A binder at this site has to cover a largely nonpolar patch of helix, strand and loop while satisfying the backbone groups and the glutamate that lie within it. The target is a YbaB/EbfC family nucleoid-associated protein from Nocardia, and the binder is a nanobody. All structures and outcomes here are computed predictions, not assay results.

Target sequence: MNQAMDELEARANRTLNRLRDLADQMAEVRVRETSSDGAITVVVDGNGTLQDLTLSTAIAKLTPAEFERVLVGTAGRAAQRAFAERGDLVNAFNEELRE

Starting nanobody: QVQLQESGGGSVQAGGSLRLSCVASGSISSMVRVDWYRQAPGKQRELVAGITINGIKWYGDFVKGRFTISRDNAKNTVYLQMDSLKPEDTAVYYCAALVLSPSLSVSTYWGHGTQVTVSS

Co-folded model of the target and the binder:
Amino acid sequence: MNQAMDELEARANRTLNRLRDLADQMAEVRVRETSSDGAITVVVDGNGTLQDLTLSTAIAKLTPAEFERVLVGTAGRAAQRAFAERGDLVNAFNEELRE
Amino acid sequence: QVQLQESGGGSVQAGGSLRLSCVASGSISSMVRVDWYRQAPGKQRELVAGITINGIKWYGDFVKGRFTISRDNAKNTVYLQMDSLKPEDTAVYYCAALVLSPSLSVSTYWGHGTQVTVSS
Repeated sequence: MNQAMDELEARANRTLNRLRDLADQMAEVRVRETSSDGAITVVVDGNGTLQDLTLSTAIAKLTPAEFERVLVGTAGRAAQRAFAERGDLVNAFNEELRE
Repeated sequence: QVQLQESGGGSVQAGGSLRLSCVASGSISSMVRVDWYRQAPGKQRELVAGITINGIKWYGDFVKGRFTISRDNAKNTVYLQMDSLKPEDTAVYYCAALVLSPSLSVSTYWGHGTQVTVSS
């Protein structure tokens, strides 16, 4: 194996390691949002998929319709933040590749 | 599509017991919250009990320890055990479930109701 082929292999391995790091960072994205009354806390992943739902006894004071509105609102805010965090990770990765 | 069906109603003498069931069927990921309501003729619908997916429970003041709400997530079913029944408990009992679909949409569904009649 000549020196030029060894260097190409080394560069490919460094790029693969950076891709693995990005994949790990994206898989670790977790965003927690709590409703203003504290009754509902959600955790979403980087795709906005619900990972955890925590409810307090305060939810007993909410009607089903009020509970639905608060849950959807809280999950929506969490998802928006999760998408922004993913975007920041991708932007940082792209800046690394330019170097 | 999601459907709720109540069952377990009927007639019983005062002091007796009944167990109501609310079964959800259709495209369901989870029942986030289920409430039981009741409505007697000429009266407004009132909260009987509620339960969340993580097991938080609450009861209307008139229950006074006589009813117990529980759930079986594997069967998408919520139960209302009613003990020490009184003629004042005579009503149509409805379940309302806030359901999370596999597509992550959230909607509240109501059952058709089941009659409970308590005679003295």

Numbering runs sequentially along each chain rather than by an antibody scheme. At the start, the binder's CDR1 meets target L53, I59, L62 and F67, CDR2 follows target L55 to A60, and CDR3 reaches target T49 and the helix carrying E68. Every swap is in the binder.

The first trial makes L104R in CDR3, where leucine rests on target loop residue T49. For this variant, the predicted strength of binding grows, and the swap is carried forward. Arginine also rests on T49, while binder N54 loses its packing against target L55, so the contacts do not explain the gain.

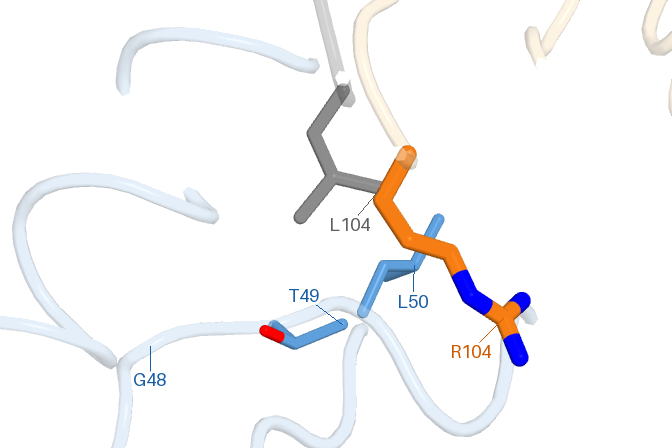
L104R beside target G48, T49 and L50, with the old side chain gray, the new one orange and target residues blue. Throughout, dashed lines are the polar contacts of just the one model drawn; the description keeps to bonds found in a majority of the models.

W58S replaces a CDR2 tryptophan that lies against target helix residues I59 and A60. Where it is made, computed affinity falls sharply. The variant has no reliable pose, and serine is probably too small and polar to cover that nonpolar pair.

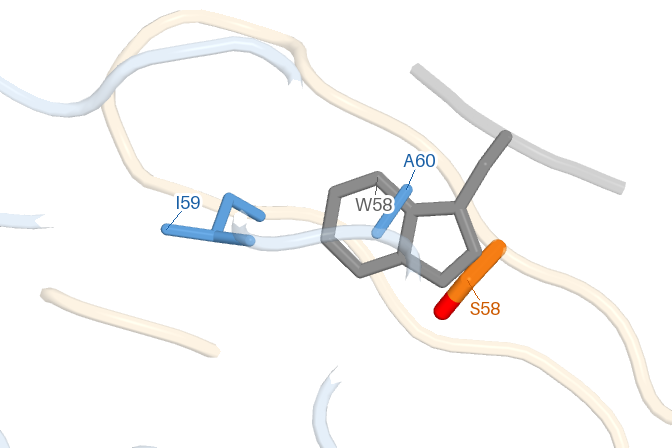
W58S beside target I59 and A60.

I56T changes a CDR2 isoleucine that spans target L55, S56 and T57. When it is applied, binding is expected to weaken. Threonine only grazes T57, and binder N54 loses its hydrogen bond to the target L55 backbone, suggesting that isoleucine's bulk helps seat this part of the loop.

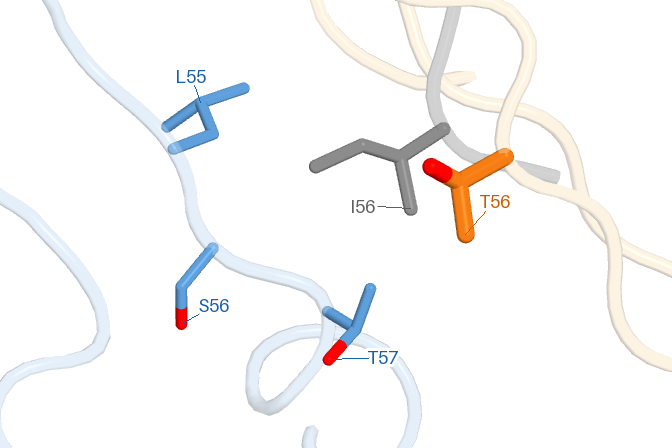
I56T beside target L55, S56 and T57.

N54L replaces the CDR2 asparagine that hydrogen-bonds to the backbone of target strand residue L55. The predicted affinity it confers trails that of the running best by a wide margin. No dependable pose emerges, plausibly because leucine, though similar in size, offers that backbone no polar partner.

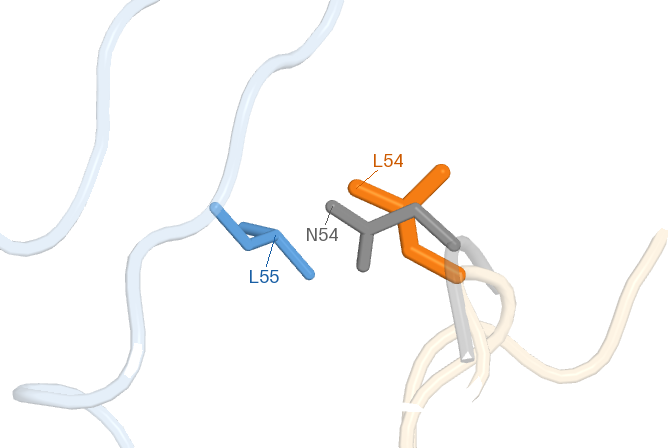
N54L beside target L55.

T108E alters a CDR3 threonine that hydrogen-bonds to target E68. As modelled, the variant looks like a far worse binder than the running best. Its placement is uncertain, but repulsion between two neighboring carboxylates is a likely cause.

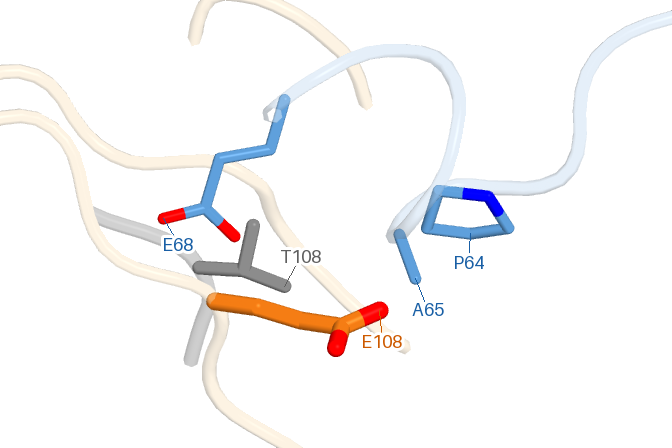
T108E beside target P64, A65 and E68.

T108V exchanges a methyl for the hydroxyl of that same threonine, the partner of target E68. For this variant, the predicted strength of binding shrinks. Valine sits against target P64 and E68 without the hydrogen bond, which suggests that shape alone cannot replace a neutral donor.

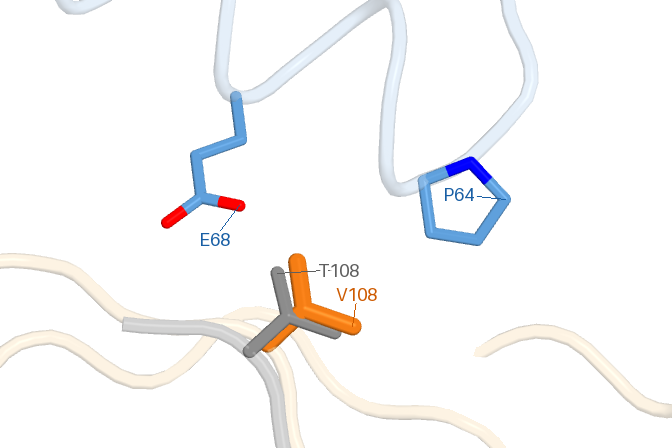
T108V beside target P64 and E68.

I53F enlarges a CDR2 isoleucine that has no consistent contact with the target. Where it is made, computed affinity climbs, and the swap joins L104R in the running best. The ring lies on target strand residues L53 and L55, apparently burying nonpolar surface that isoleucine cannot reach.

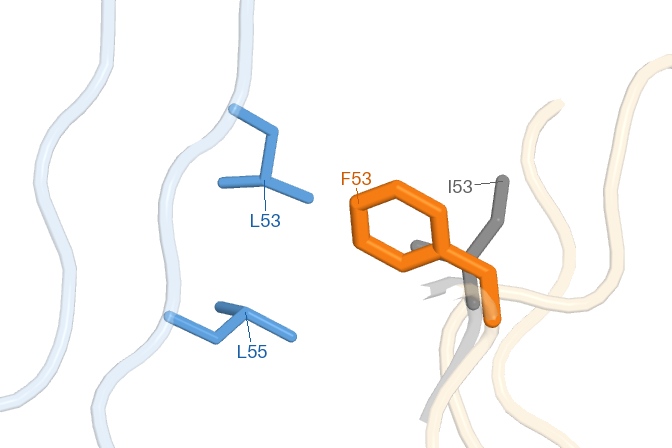
Binder swap I53F beside target L53 and L55.

I56Q puts an amide where isoleucine covers target L55, S56 and T57. When it is applied, binding is predicted to weaken greatly, and the binder cannot be placed with confidence. Together with I56T, this points to a need for nonpolar bulk here.

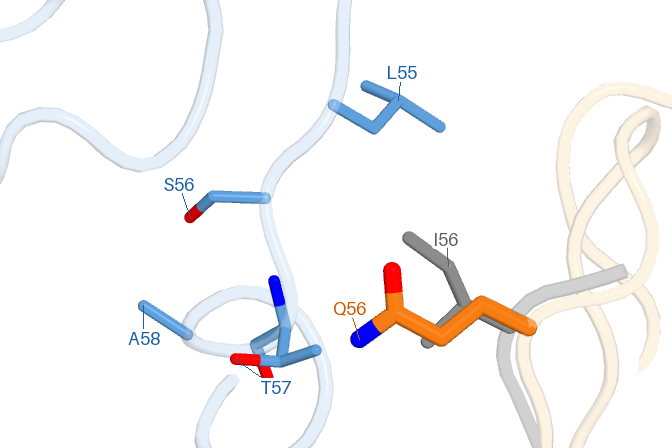
I56Q, laid onto the earlier design's pose, beside target L55, S56, T57 and A58.

V32M lengthens a CDR1 valine nestled against target L53 and F67. The modelled affinity it confers falls far short of that of the running best. Methionine touches target L71 instead of either partner, as though the longer chain does not fit the space valine fills.

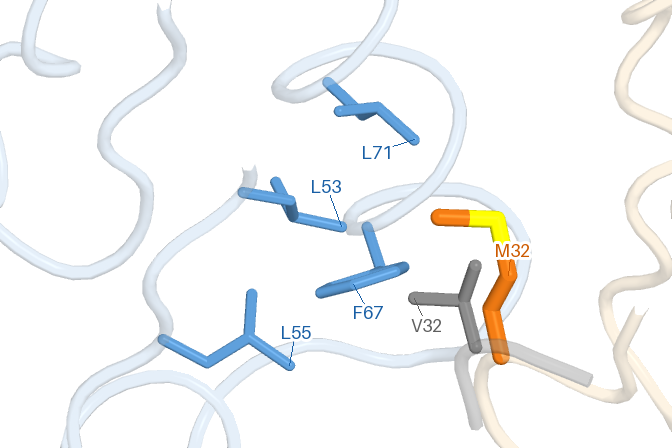
V32M beside target L53, L55, F67 and L71.

L100W enlarges a CDR3 leucine that leans on target loop residue L50. In prediction, the variant looks like a worse binder than the running best. Tryptophan keeps L50 and adds target L71, so the contacts do not account for the loss, though the rigid ring may fit awkwardly.

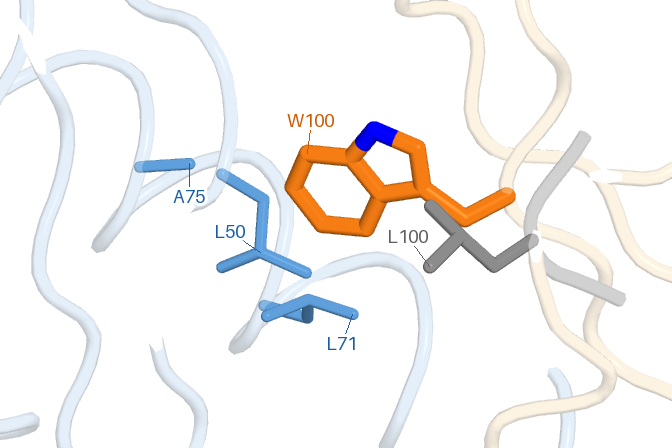
L100W beside target L50, L71 and A75.

R33M replaces a CDR1 arginine that rests on target F67 and hydrogen-bonds to the backbone of target I59 and L62. For this variant, the computed strength of binding shrinks sharply, with no trustworthy pose. Methionine mimics arginine's nonpolar stem, so the missing charge or hydrogen-bond donors probably matter.

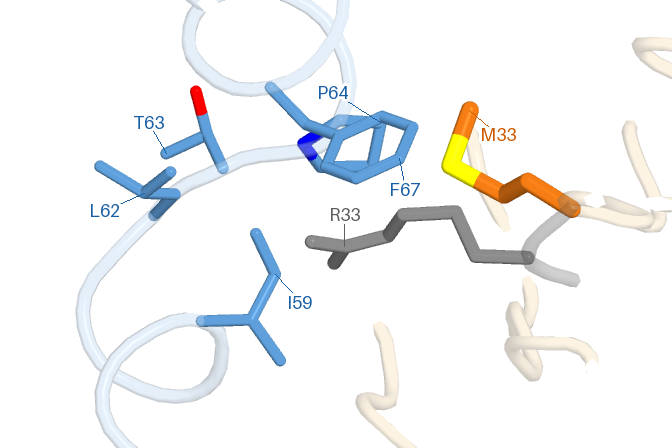
R33M beside target I59, L62, T63, P64 and F67.

D35Y changes a CDR1 aspartate that touches target helix residue P64. Where it is made, predicted affinity drops steeply. The variant finds no convincing placement, perhaps because tyrosine crowds the proline, although the lost charge could also contribute.

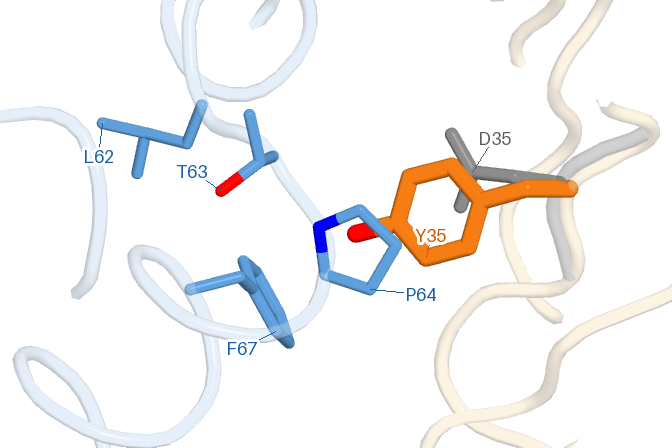
D35Y, laid onto the earlier design's pose, beside target L62, T63, P64 and F67.

W58F trims the CDR2 aromatic that covers target I59 and A60. When it is applied, binding is expected to strengthen, and the swap is kept. Phenylalanine holds both contacts, and binder framework residue L47 now meets target P64. The smaller ring may allow closer seating while supplying the cover that serine lacks.

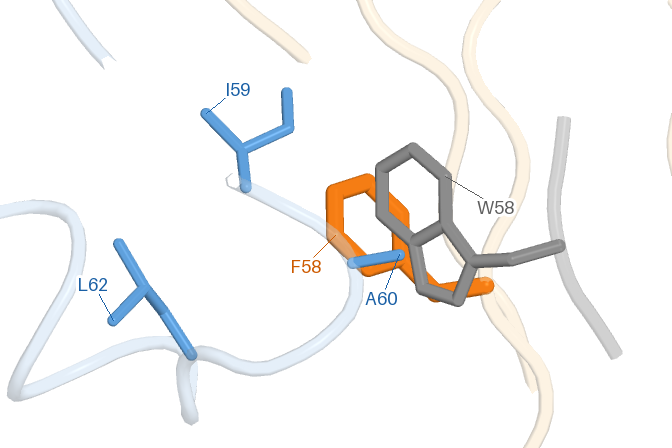
W58F beside target I59, A60 and L62.

R104L restores the starting leucine where arginine, in the running best, now hydrogen-bonds to the backbone of target G48 and lies along target helix residues A75 and A79. The predicted affinity it confers trails far behind, so arginine stays. Leucine contacts target V44, L50, A75 and A79, but the added packing seems a poor trade for the backbone bond.

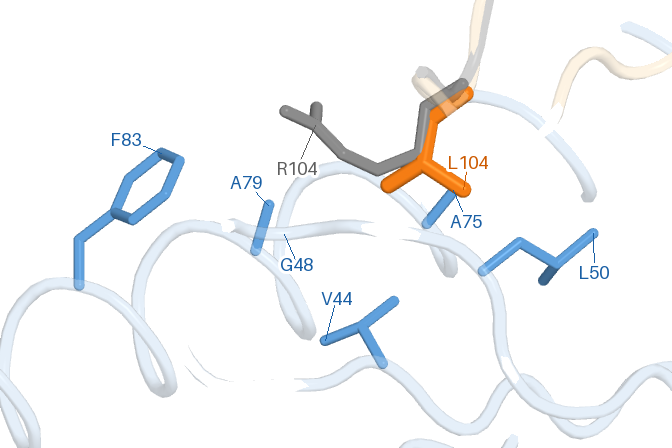
R104L beside target V44, G48, L50, A75, A79 and F83.

P102R replaces a CDR3 proline whose backbone hydrogen-bonds to that of target L50. As modelled, the variant looks neither better nor worse than the running best, and it is not kept. Arginine preserves the bond and adds contact with target T49, suggesting that the main chain does most of the work.

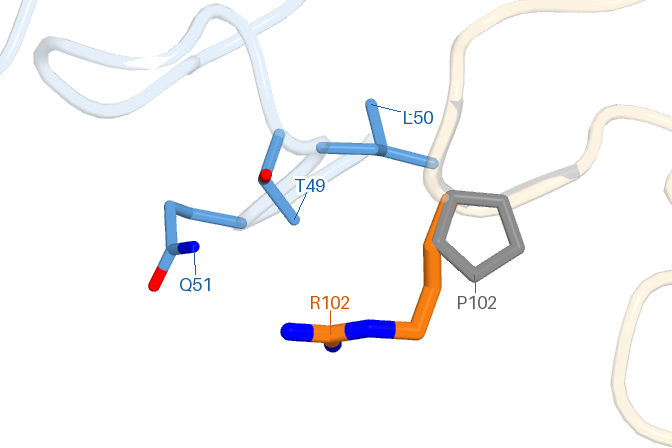
P102R beside target T49, L50 and Q51.

S101F enlarges a CDR3 serine that only brushes target L50. For this variant, the predicted strength of binding shrinks. Phenylalanine finds no lasting partner. Binder R33 regains hydrogen bonds to the target I59 and L62 backbone, and the binder T108 backbone bonds to target E68. However, binder V32 leaves target L53, binder L47 leaves target P64, and binder N54 loses its bond to target L55. The ring appears to shift the whole interface.

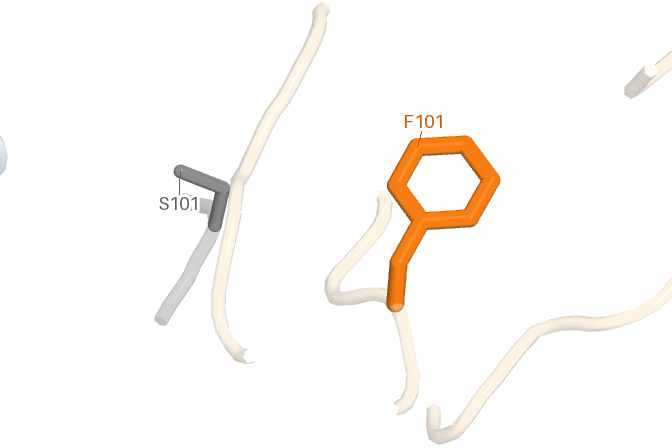
S101F, with the old binder laid onto the new pose and no target residue close enough to draw.

L100F changes the CDR3 leucine, which by now touches both target L50 and L71. Where it is made, computed affinity slips a long way. Phenylalanine retains only L50. Since tryptophan also loses despite reaching L71, a branched aliphatic shape probably suits this spot better than a flat ring.

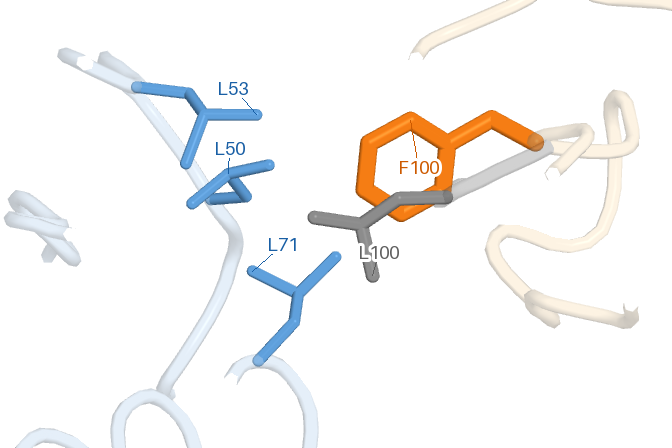
L100F beside target L50, L53 and L71.

The best design overall carries I53F, W58F and L104R. It is predicted to bind far better than the start, with moderate confidence in its modelled interface.

Final nanobody: QVQLQESGGGSVQAGGSLRLSCVASGSISSMVRVDWYRQAPGKQRELVAGITFNGIKFYGDFVKGRFTISRDNAKNTVYLQMDSLKPEDTAVYYCAALVLSPSRSVSTYWGHGTQVTVSS

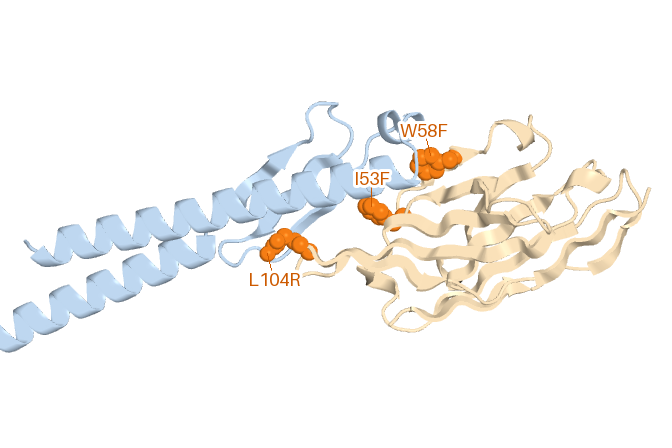
The whole final complex, target pale blue and binder pale orange, with the side chains from I53F, W58F and L104R as orange spheres.

For this target, the predictions favor closely sized nonpolar side chains set among a few polar anchors. In the binder's CDR2, that means phenylalanine at 53 over target L53 and L55, isoleucine at 56 along target L55 to I59, and phenylalanine at 58 over target I59 and A60. Elsewhere they favor compact binder V32 against target L53 and F67, and aliphatic binder L100 against target L50 and L71. Binder L47, T52, L98 and V106 also pack at the interface but remain untested.

The favored anchors are binder N54 to the target L55 backbone and binder R104 to the target G48 backbone. Binder R33 and T108 are also preferred over the replacements tried, although their hydrogen bonds do not appear in the final model. Binder position 102 bonds through its backbone and accepts proline or arginine. In the binder, the predictions argue against aromatic rings at 35, 100 and 101, methionine at 32, polar replacements at 56 and 58, nonpolar replacements at 33, 54, 104 and 108, and a negative charge facing target E68.